Shaping a minibinder for a nuclear transport factor 2 family protein

Our target was a nuclear transport factor 2 family protein from a Betaproteobacteria bacterium. The site lay mostly across its beta strands, taking in the end of the chain and the edge of a helix. All structures and outcomes here were computed rather than measured.

The target sequence: MLVALLVVGCSRTDPEKALRAAVAEMESAVKARDNARLMNFLASDFSRSGAGGMTKDEARRTVGAVFLTNPNIYVNATIRELEFTGSEAKVRITVIAGGGSGIIPERAQSWDFNTRWRFEKDKWWIERAEWTELL

The starting binder, 69 residues long: SREGLRRLIEILGPEFERELEEFFRNNPRKARRFFEGDDDEDDEEERRIVLAILQIAFQVQVKKKLEQQ

The predicted pose of the binder on its target:
């Protein structure tokens, strides 16, 4: 029957949709304070570019400390720019987050992230990131 | 920092700018503190003002994302 042929014709997930989904899943991991799930998006050779460099292990420890000291976190990650080159992507993300021990947030910050991703093993991985605090 | 706020306005656009202007219009002493205060940025009042600004920014960002669905 033609229905089976239409299922085959539903092509692979659009690379842009997959990348946007990856960013959304990272946002969800932060909301849940799930460091392991968040770190799974970083390539094993991940590094922060620019001054103050940071490895994946250092990122894991830094984020872990933030999650431990902020039992309640709110976060929004919004993609501002997205550029694909072959199996790579450059993604600029504005992140606003806040947290604290109670319902009322005690602290907040905004960041401008510039990230470089690669597609490998059927998944998008962050290999490089650089960021600045906006406020 | 005032430069950081200008960047945030550029990123988030006119809705954030309008909400921010209304916030400062309704809170003139906080506006004076934020824009005319010393470089002494460790002030608890200034930290609370920055937190309020970022909460506004967060709500604008979330609302804009939902409207695009």
């Amino acid at each position: 029957m033609l229905v089976a042929l239409l299922v085959v014709g539903c092509s692979r997930t659009d690379p842009e949709k997959a990348l946007r989904a990856a960013v959304a899943e990272m946002e969800s991991a932060v909301k849940a304070r799930d460091n392991a799930r968040l770190m799974n998006f970083l390539a094993s050779d991940f590094s922060r570019s620019g001054a103050g460099g940071m490895t994946k292990d250092e990122a894991r420890r830094t984020v872990g400390a933030v999650f431990l000291t902020n039992p309640n976190i709110y976060v929004n990650a919004t993609i501002r720019e997205l550029e694909f080159t072959g199996s790579e992507a450059k993604v600029r993300i504005t992140v606003i987050a806040g947290g604290g021990s109670g319902i009322i947030p005690e602290r907040a910050q905004s960041w401008d992230f510039n990230t470089r991703w690669r597609f490998e093993k059927d998944k998008w991985w962050i290999e490089r990131a650089e960021w600045t605090e906006l406020l | 920092s005032r430069e950081g706020l200008r960047r945030l306005i550029e990123i988030l656009g006119p809705e954030f700018e309008r909400e921010l202007e209304e916030f400062f219009r309704n809170n003139p002493r906080k506006a004076r503190r934020f824009f005319e205060g010393d470089d002494d940025e460790d002030d608890e009042e200034e930290r609370r003002i920055v937190l309020a600004i970022l909460q506004i920014a967060f709500q604008v960002q979330v609302k804009k994302k939902l409207e695009q669905q």

The binder met the site with its first and fourth helices. Each candidate carried replacements in the binder and was compared with the baseline, the best design up to that point.

We began with Gly4→Ile/Leu8→Met/Val62→Tyr, and the predicted interaction lost a great deal of strength against the baseline. Gly4 and Leu8 had sat by the target's Leu135, and Val62 against its Asn76. The candidate could not be placed reliably, and no single replacement could be blamed.

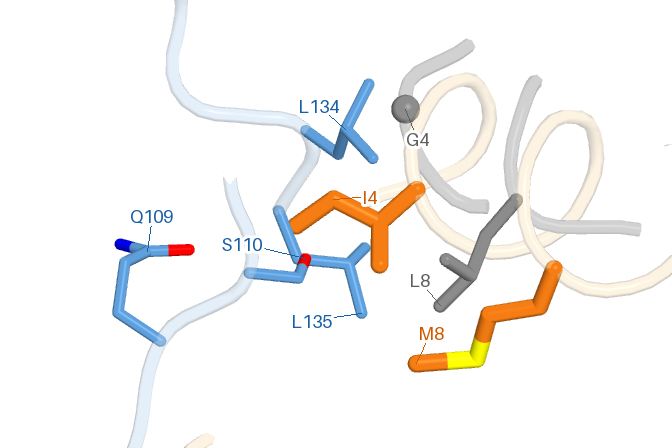
Leu8→Met and Gly4→Ile, laid onto the earlier pose near Leu134 and Leu135, with old side chains gray, new ones orange and target residues blue. Only one of the repeated predictions is pictured each time, with dashes for its possible hydrogen bonds; a bond that most other predictions lack is treated as absent in the text.

Gln61→Phe, set against the baseline, was predicted to be weaker. In the fourth helix, Gln61 had hydrogen-bonded to the target's Thr78 and the backbone of Thr94. Phenylalanine covered much the same patch, but its ring could make neither bond, which probably explained the loss.

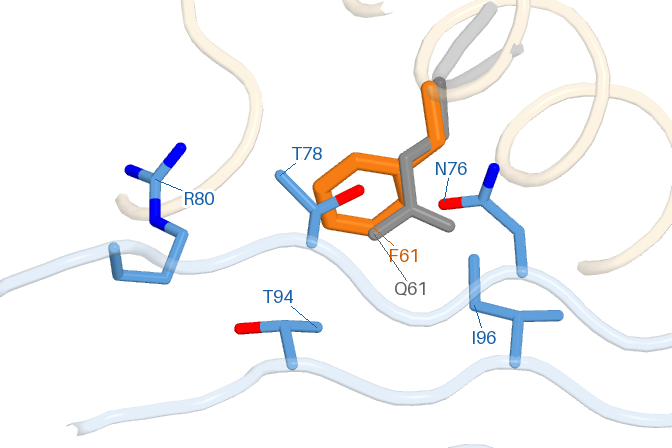
Gln61→Phe beside the target's Asn76, Thr78, Thr94 and Ile96.

On the next prediction, Leu8→Arg would make binding far weaker. Leucine had rested against the target's Leu135, whereas arginine left no dependable binding position. A charge was presumably hard to accommodate beside that greasy side chain.

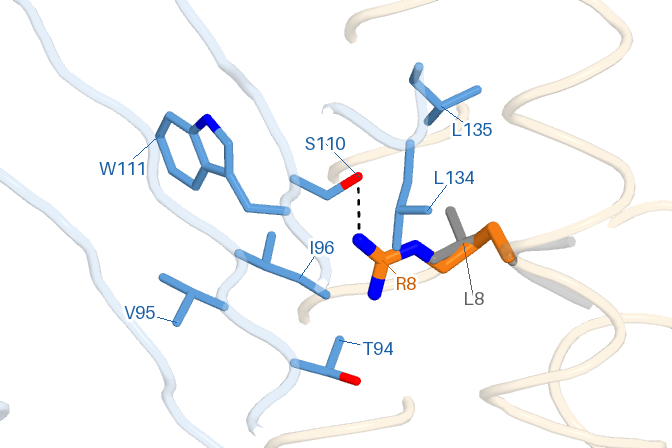
Leu8→Arg near the target's Ile96, Ser110, Leu134 and Leu135.

If Leu8→Trp was made, the binder was expected to bind better. Tryptophan reached beyond the target's Leu135 to Thr94, Ile96, Ser110 and Leu134, and hydrogen-bonded to Ser110. Its broad ring, with a donor nitrogen, seemed to suit this mixed surface. The binder's Gln61 also traded its bond to Thr78 for one to Thr94. This became the baseline.

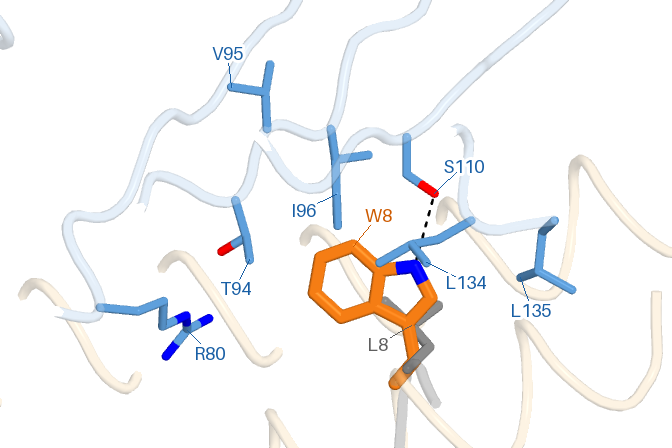
Leu8→Trp among the target's Thr94, Ile96, Ser110, Leu134 and Leu135.

Through Leu5→Phe the binder was modified again, and its predicted affinity fell sharply. Leu5, in the first helix, had only grazed the target's Leu135, yet the candidate had no trustworthy placement. So faint a contact did not explain the result.

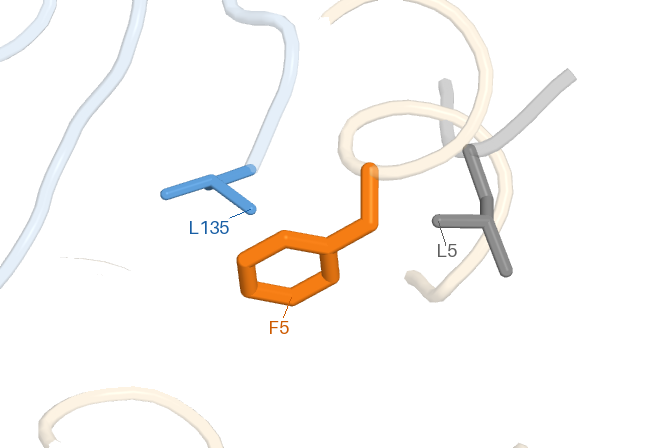
Leu5→Phe beside the target's Leu135.

The Trp8→Tyr/Gln55→Val/Lys65→Gly candidate made a far weaker modelled interaction than the baseline. It gave up the tryptophan, a glancing contact from Gln55 to the target's Tyr74 and Pro105, and the salt bridge from Lys65 to the target's Glu27. Glycine also tends to loosen helices. With no settled arrangement, these effects could not be separated.

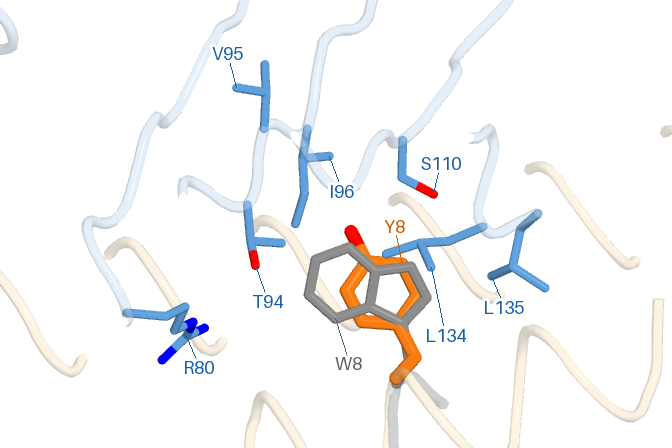
Trp8→Tyr near the target's Thr94, Ile96, Ser110 and Leu135.

Gln61→Asn, compared with the baseline, was computed to be much weaker. Asparagine still hydrogen-bonded to the target's Asn76 and Arg80, and added Thr78, but lost the bonds to Thr94 and the Asn76 backbone, along with the contact with Ile96. The same amide, one carbon shorter, apparently could not span the strands.

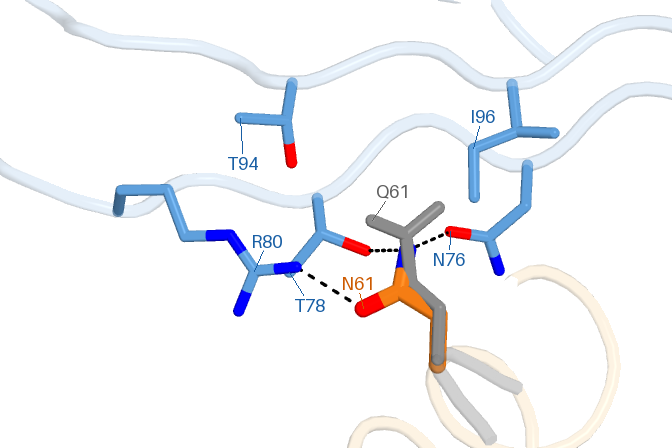
Gln61→Asn beside the target's Asn76, Thr78, Arg80, Thr94 and Ile96.

By prediction, Leu51→Ile/Lys64→Ala would make binding stronger. Isoleucine stayed against the target's Arg107 and Ala108 while letting go of Glu106, and position 64 had no lasting contact either way. Elsewhere, the binder's Arg47 bonded to the Glu106 backbone and its Leu54 reached Ser110. The fourth helix may have seated better, though neither replacement could be credited alone. Both were carried forward.

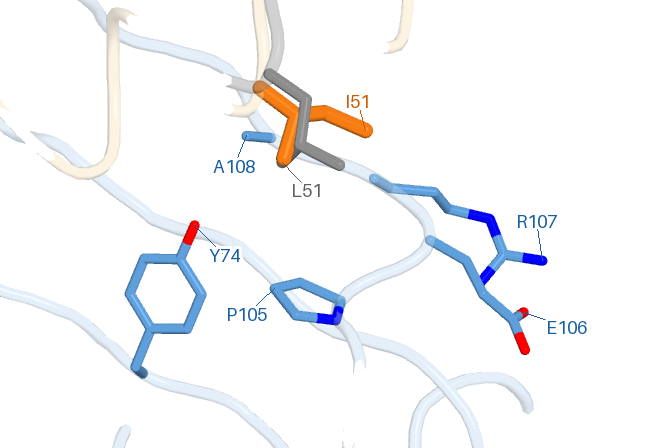
Leu51→Ile beside the target's Pro105, Glu106, Arg107 and Ala108.

With Leu5→Phe/Trp8→Leu/Asp42→Glu, the binder was expected to bind far worse. The tryptophan's broad contact was removed, while Asp42 lay in a loop with no regular hold on the target. No credible complex emerged. Phe5 was a suspect, having already been costly alone.

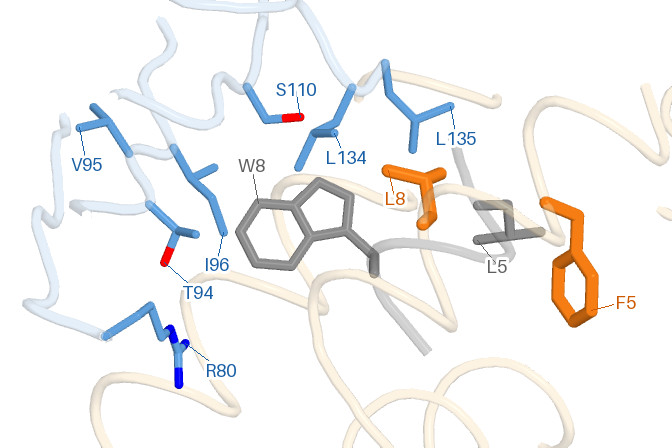
Trp8→Leu and Leu5→Phe, laid onto the earlier pose near the target's Ile96, Ser110 and Leu135.

Leu5→Phe was then made alone on this baseline, and predicted affinity dropped steeply. The ring did settle against the target's Leu135, but the binder's Val50 lost that same residue, and its Leu54 lost Ser110. The added bulk may have disturbed the fit of the fourth helix.

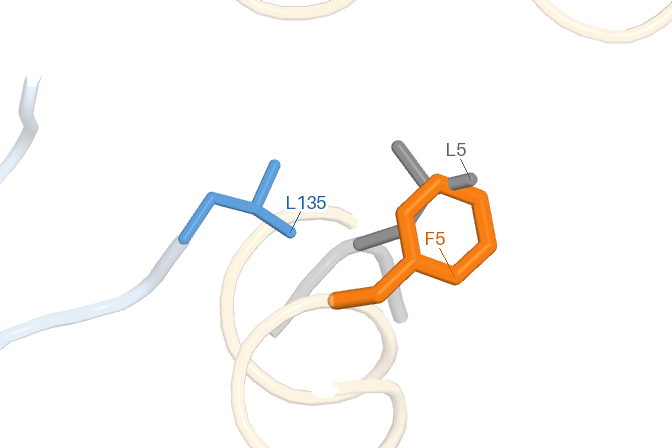
Leu5→Phe next to the target's Leu135.

The interaction predicted for Gly4→Trp/Ile11→Ala lost much of the baseline's strength. Gly4 had skimmed the target's Leu134 and Leu135, and Ile11 had leaned on its Arg80 and Thr94. The binder's position became uncertain; crowding at one spot or a hollow at the other could have been responsible.

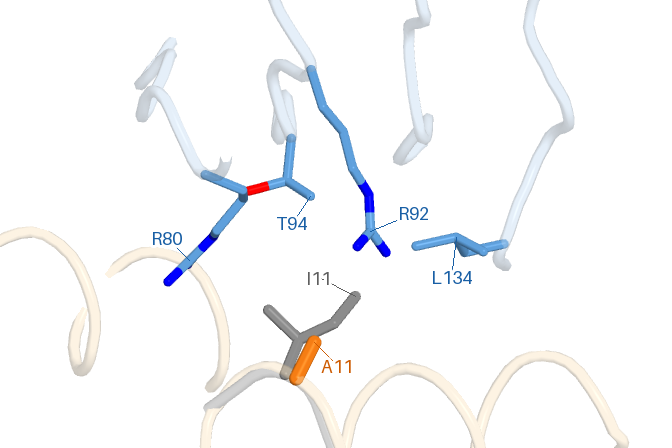
Ile11→Ala, laid onto the earlier pose near the target's Arg80, Thr94 and Leu134.

Lys65→Tyr against the baseline was far weaker in the model. Lysine had formed a salt bridge with the target's Glu27 and a hydrogen bond to the Ala77 backbone. Tyrosine made neither and merely brushed Asn76 and Thr78, suggesting that this spot needed a long, positively charged side chain.

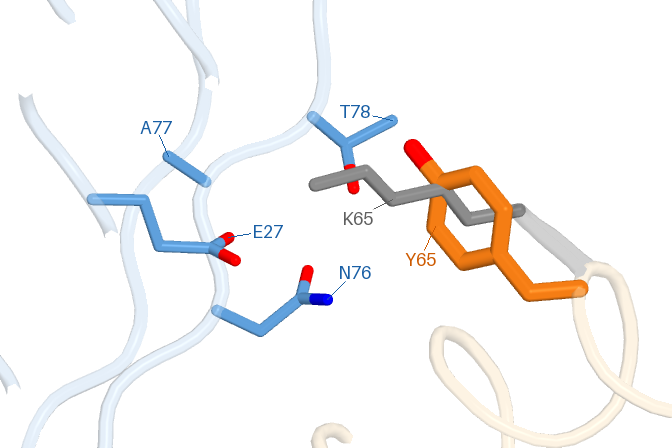
Lys65→Tyr near the target's Glu27, Asn76, Ala77 and Thr78.

On prediction, Ser1→Ile/Ile11→Trp/Lys65→Tyr would weaken binding greatly. Ser1 had hardly met the target, Ile11 had lain against the target's Arg80 and Thr94, and Lys65 had held its Glu27. No convincing placement was found. Since Tyr65 was damaging alone, we learned little about the other replacements.

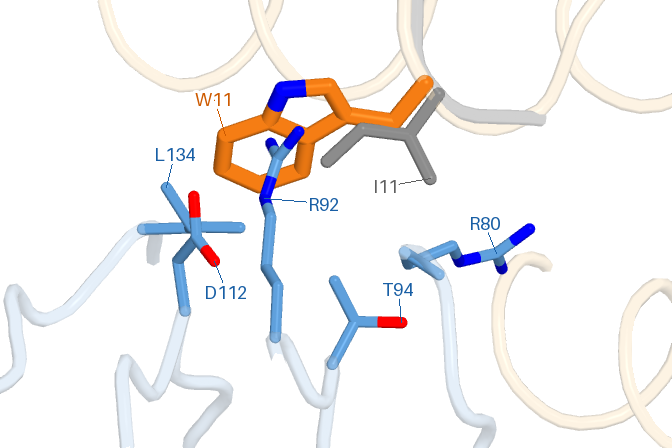
Ile11→Trp, laid onto the earlier pose near the target's Arg80, Arg92, Thr94 and Leu134.

If Gln61→Ala was made, the binder was predicted to bind much worse. The hydrogen bonds to the target's Asn76, Arg80 and Thr94 vanished, leaving a methyl group scarcely reaching Asn76 and Ile96. The binder's Arg47 and Leu54 also lost contacts, so the glutamine may have steadied the whole helix.

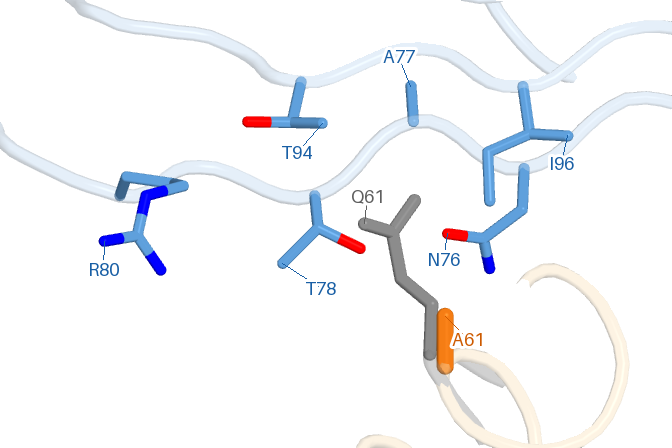
Gln61→Ala beside the target's Asn76, Arg80, Thr94 and Ile96.

Through Trp8→Leu/Glu19→Gln/Val62→Ala, the binder's predicted affinity rose. Leu8 kept only the target's Leu135, Ala62 eased away from its Asn76, and position 19 remained without a stable contact. However, the binder's Leu5, Ile11 and Ile51 gained contacts with Leu135, Leu134 and Pro105, respectively. Its Arg7 left the like-charged Arg92 of the target but lost a salt bridge to Asp112, and its Leu54 lost Ser110. The binder may have settled differently, though the cause was not isolated. All three replacements entered the baseline.

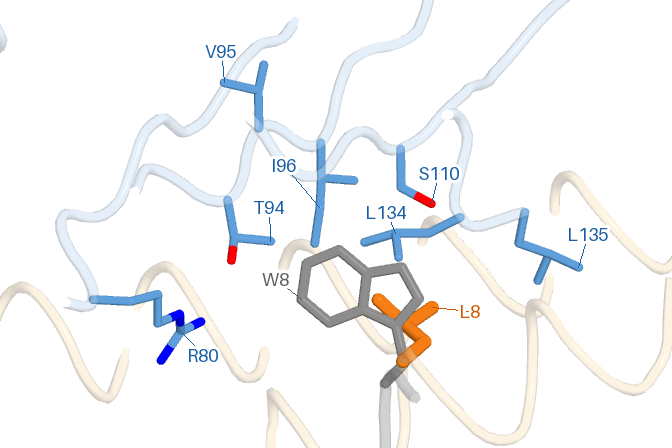
Trp8→Leu near the target's Thr94, Ile96, Ser110 and Leu135.

Gln61→Phe on this baseline gave a far weaker modelled interaction. The ring lay over the same residues, but the hydrogen bonds to the target's Asn76, Thr78, Arg80 and Thr94 were gone. Despite some gains elsewhere, the binder's Ile11, Ile51 and Phe58 each lost a contact. Covering this polar patch was apparently no substitute for bonding to it.

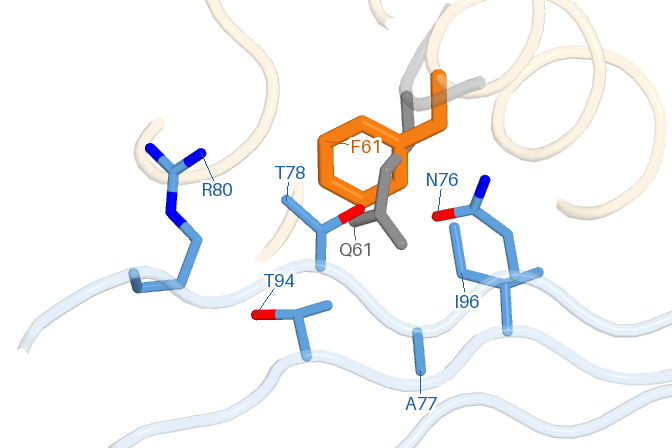
Gln61→Phe among the target's Asn76, Thr78, Arg80, Thr94 and Ile96.

Ile51→Asn/Ile53→Trp, relative to the baseline, was predicted to be far weaker. Ile51 had nestled along the target's Pro105 through Ala108, which the polar asparagine only skimmed. Ile53 had pressed on the target's Leu135, while tryptophan found no lasting partner. Either loss of hydrophobic contact could have mattered.

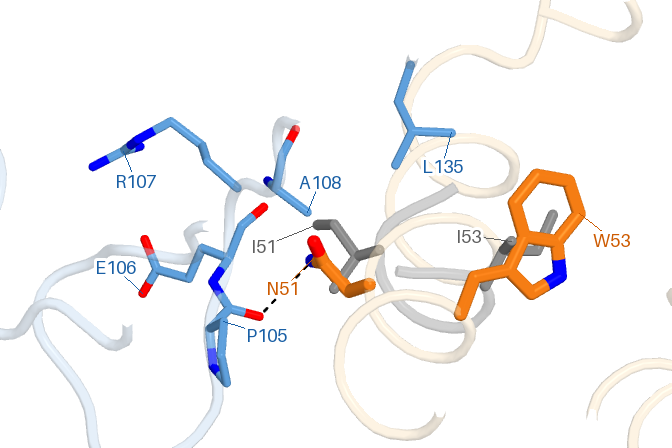
Ile51→Asn and Ile53→Trp near the target's Pro105 through Ala108 and Leu135.

By prediction, Arg7→Glu/Arg47→Tyr/Ala57→Arg would make binding much weaker. Arg7 had hydrogen-bonded to the target's Thr132 and the Glu133 backbone, while Arg47 and Ala57 lightly touched its Glu106 and Ile96. The candidate could not be positioned with any certainty. Reversing a charge near Glu133 and adding one near Ile96 were both plausible causes.

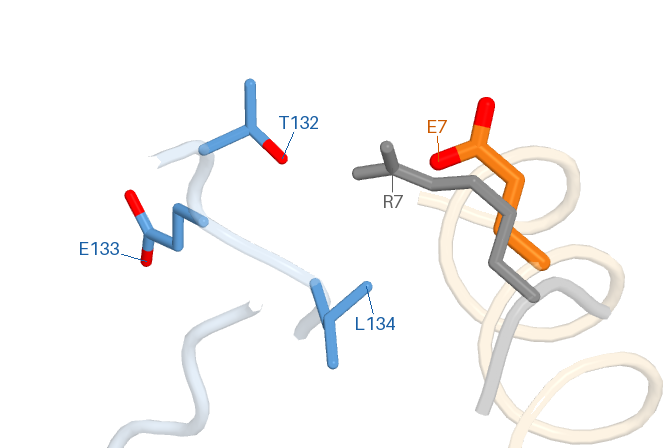
Arg7→Glu, laid onto the earlier pose near the target's Thr132, Glu133 and Leu134.

The best design overall was therefore the one from Trp8→Leu/Glu19→Gln/Val62→Ala. With leucine restored at position 8, it differed from the start by Glu19→Gln/Leu51→Ile/Val62→Ala/Lys64→Ala. It was predicted to bind far better than the start, with a confidently modelled interface.

Its sequence: SREGLRRLIEILGPEFERQLEEFFRNNPRKARRFFEGDDDEDDEEERRIVIAILQIAFQVQAKAKLEQQ

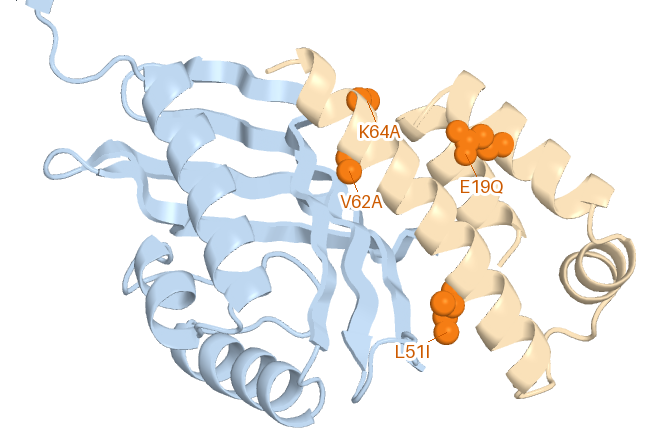
The final complex, with the target pale blue, the binder pale orange and side chains that differ from the start as orange spheres.

So what did this target want? Above all, the predictions favored polar anchors on the binder's fourth helix. Position 61 called for glutamine, long enough to bond across the target's Asn76, Thr78, Arg80 and Thr94; shorter or aromatic replacements all fared worse. Position 65 favored lysine, paired with the target's Glu27. On the first helix, Arg7 bonded to the target's Thr132 and Glu133, although it was never tested alone.

Around these anchors, the predictions favored hydrophobic side chains, mostly of moderate size. The binder's Leu5, Leu8, Val50, Ile53 and Leu54 gathered around the target's Leu135. Its Ile11 lay against Arg80, Thr94 and Leu134, its Ile51 along Pro105 through Ala108, and its Phe58 over Tyr74 through Asn76 and Ile96. Tryptophan at position 8 helped in one setting, but the best design did without it. The predictions argued against phenylalanine at position 5, arginine at position 8, and trading either anchor on the fourth helix for an aromatic ring.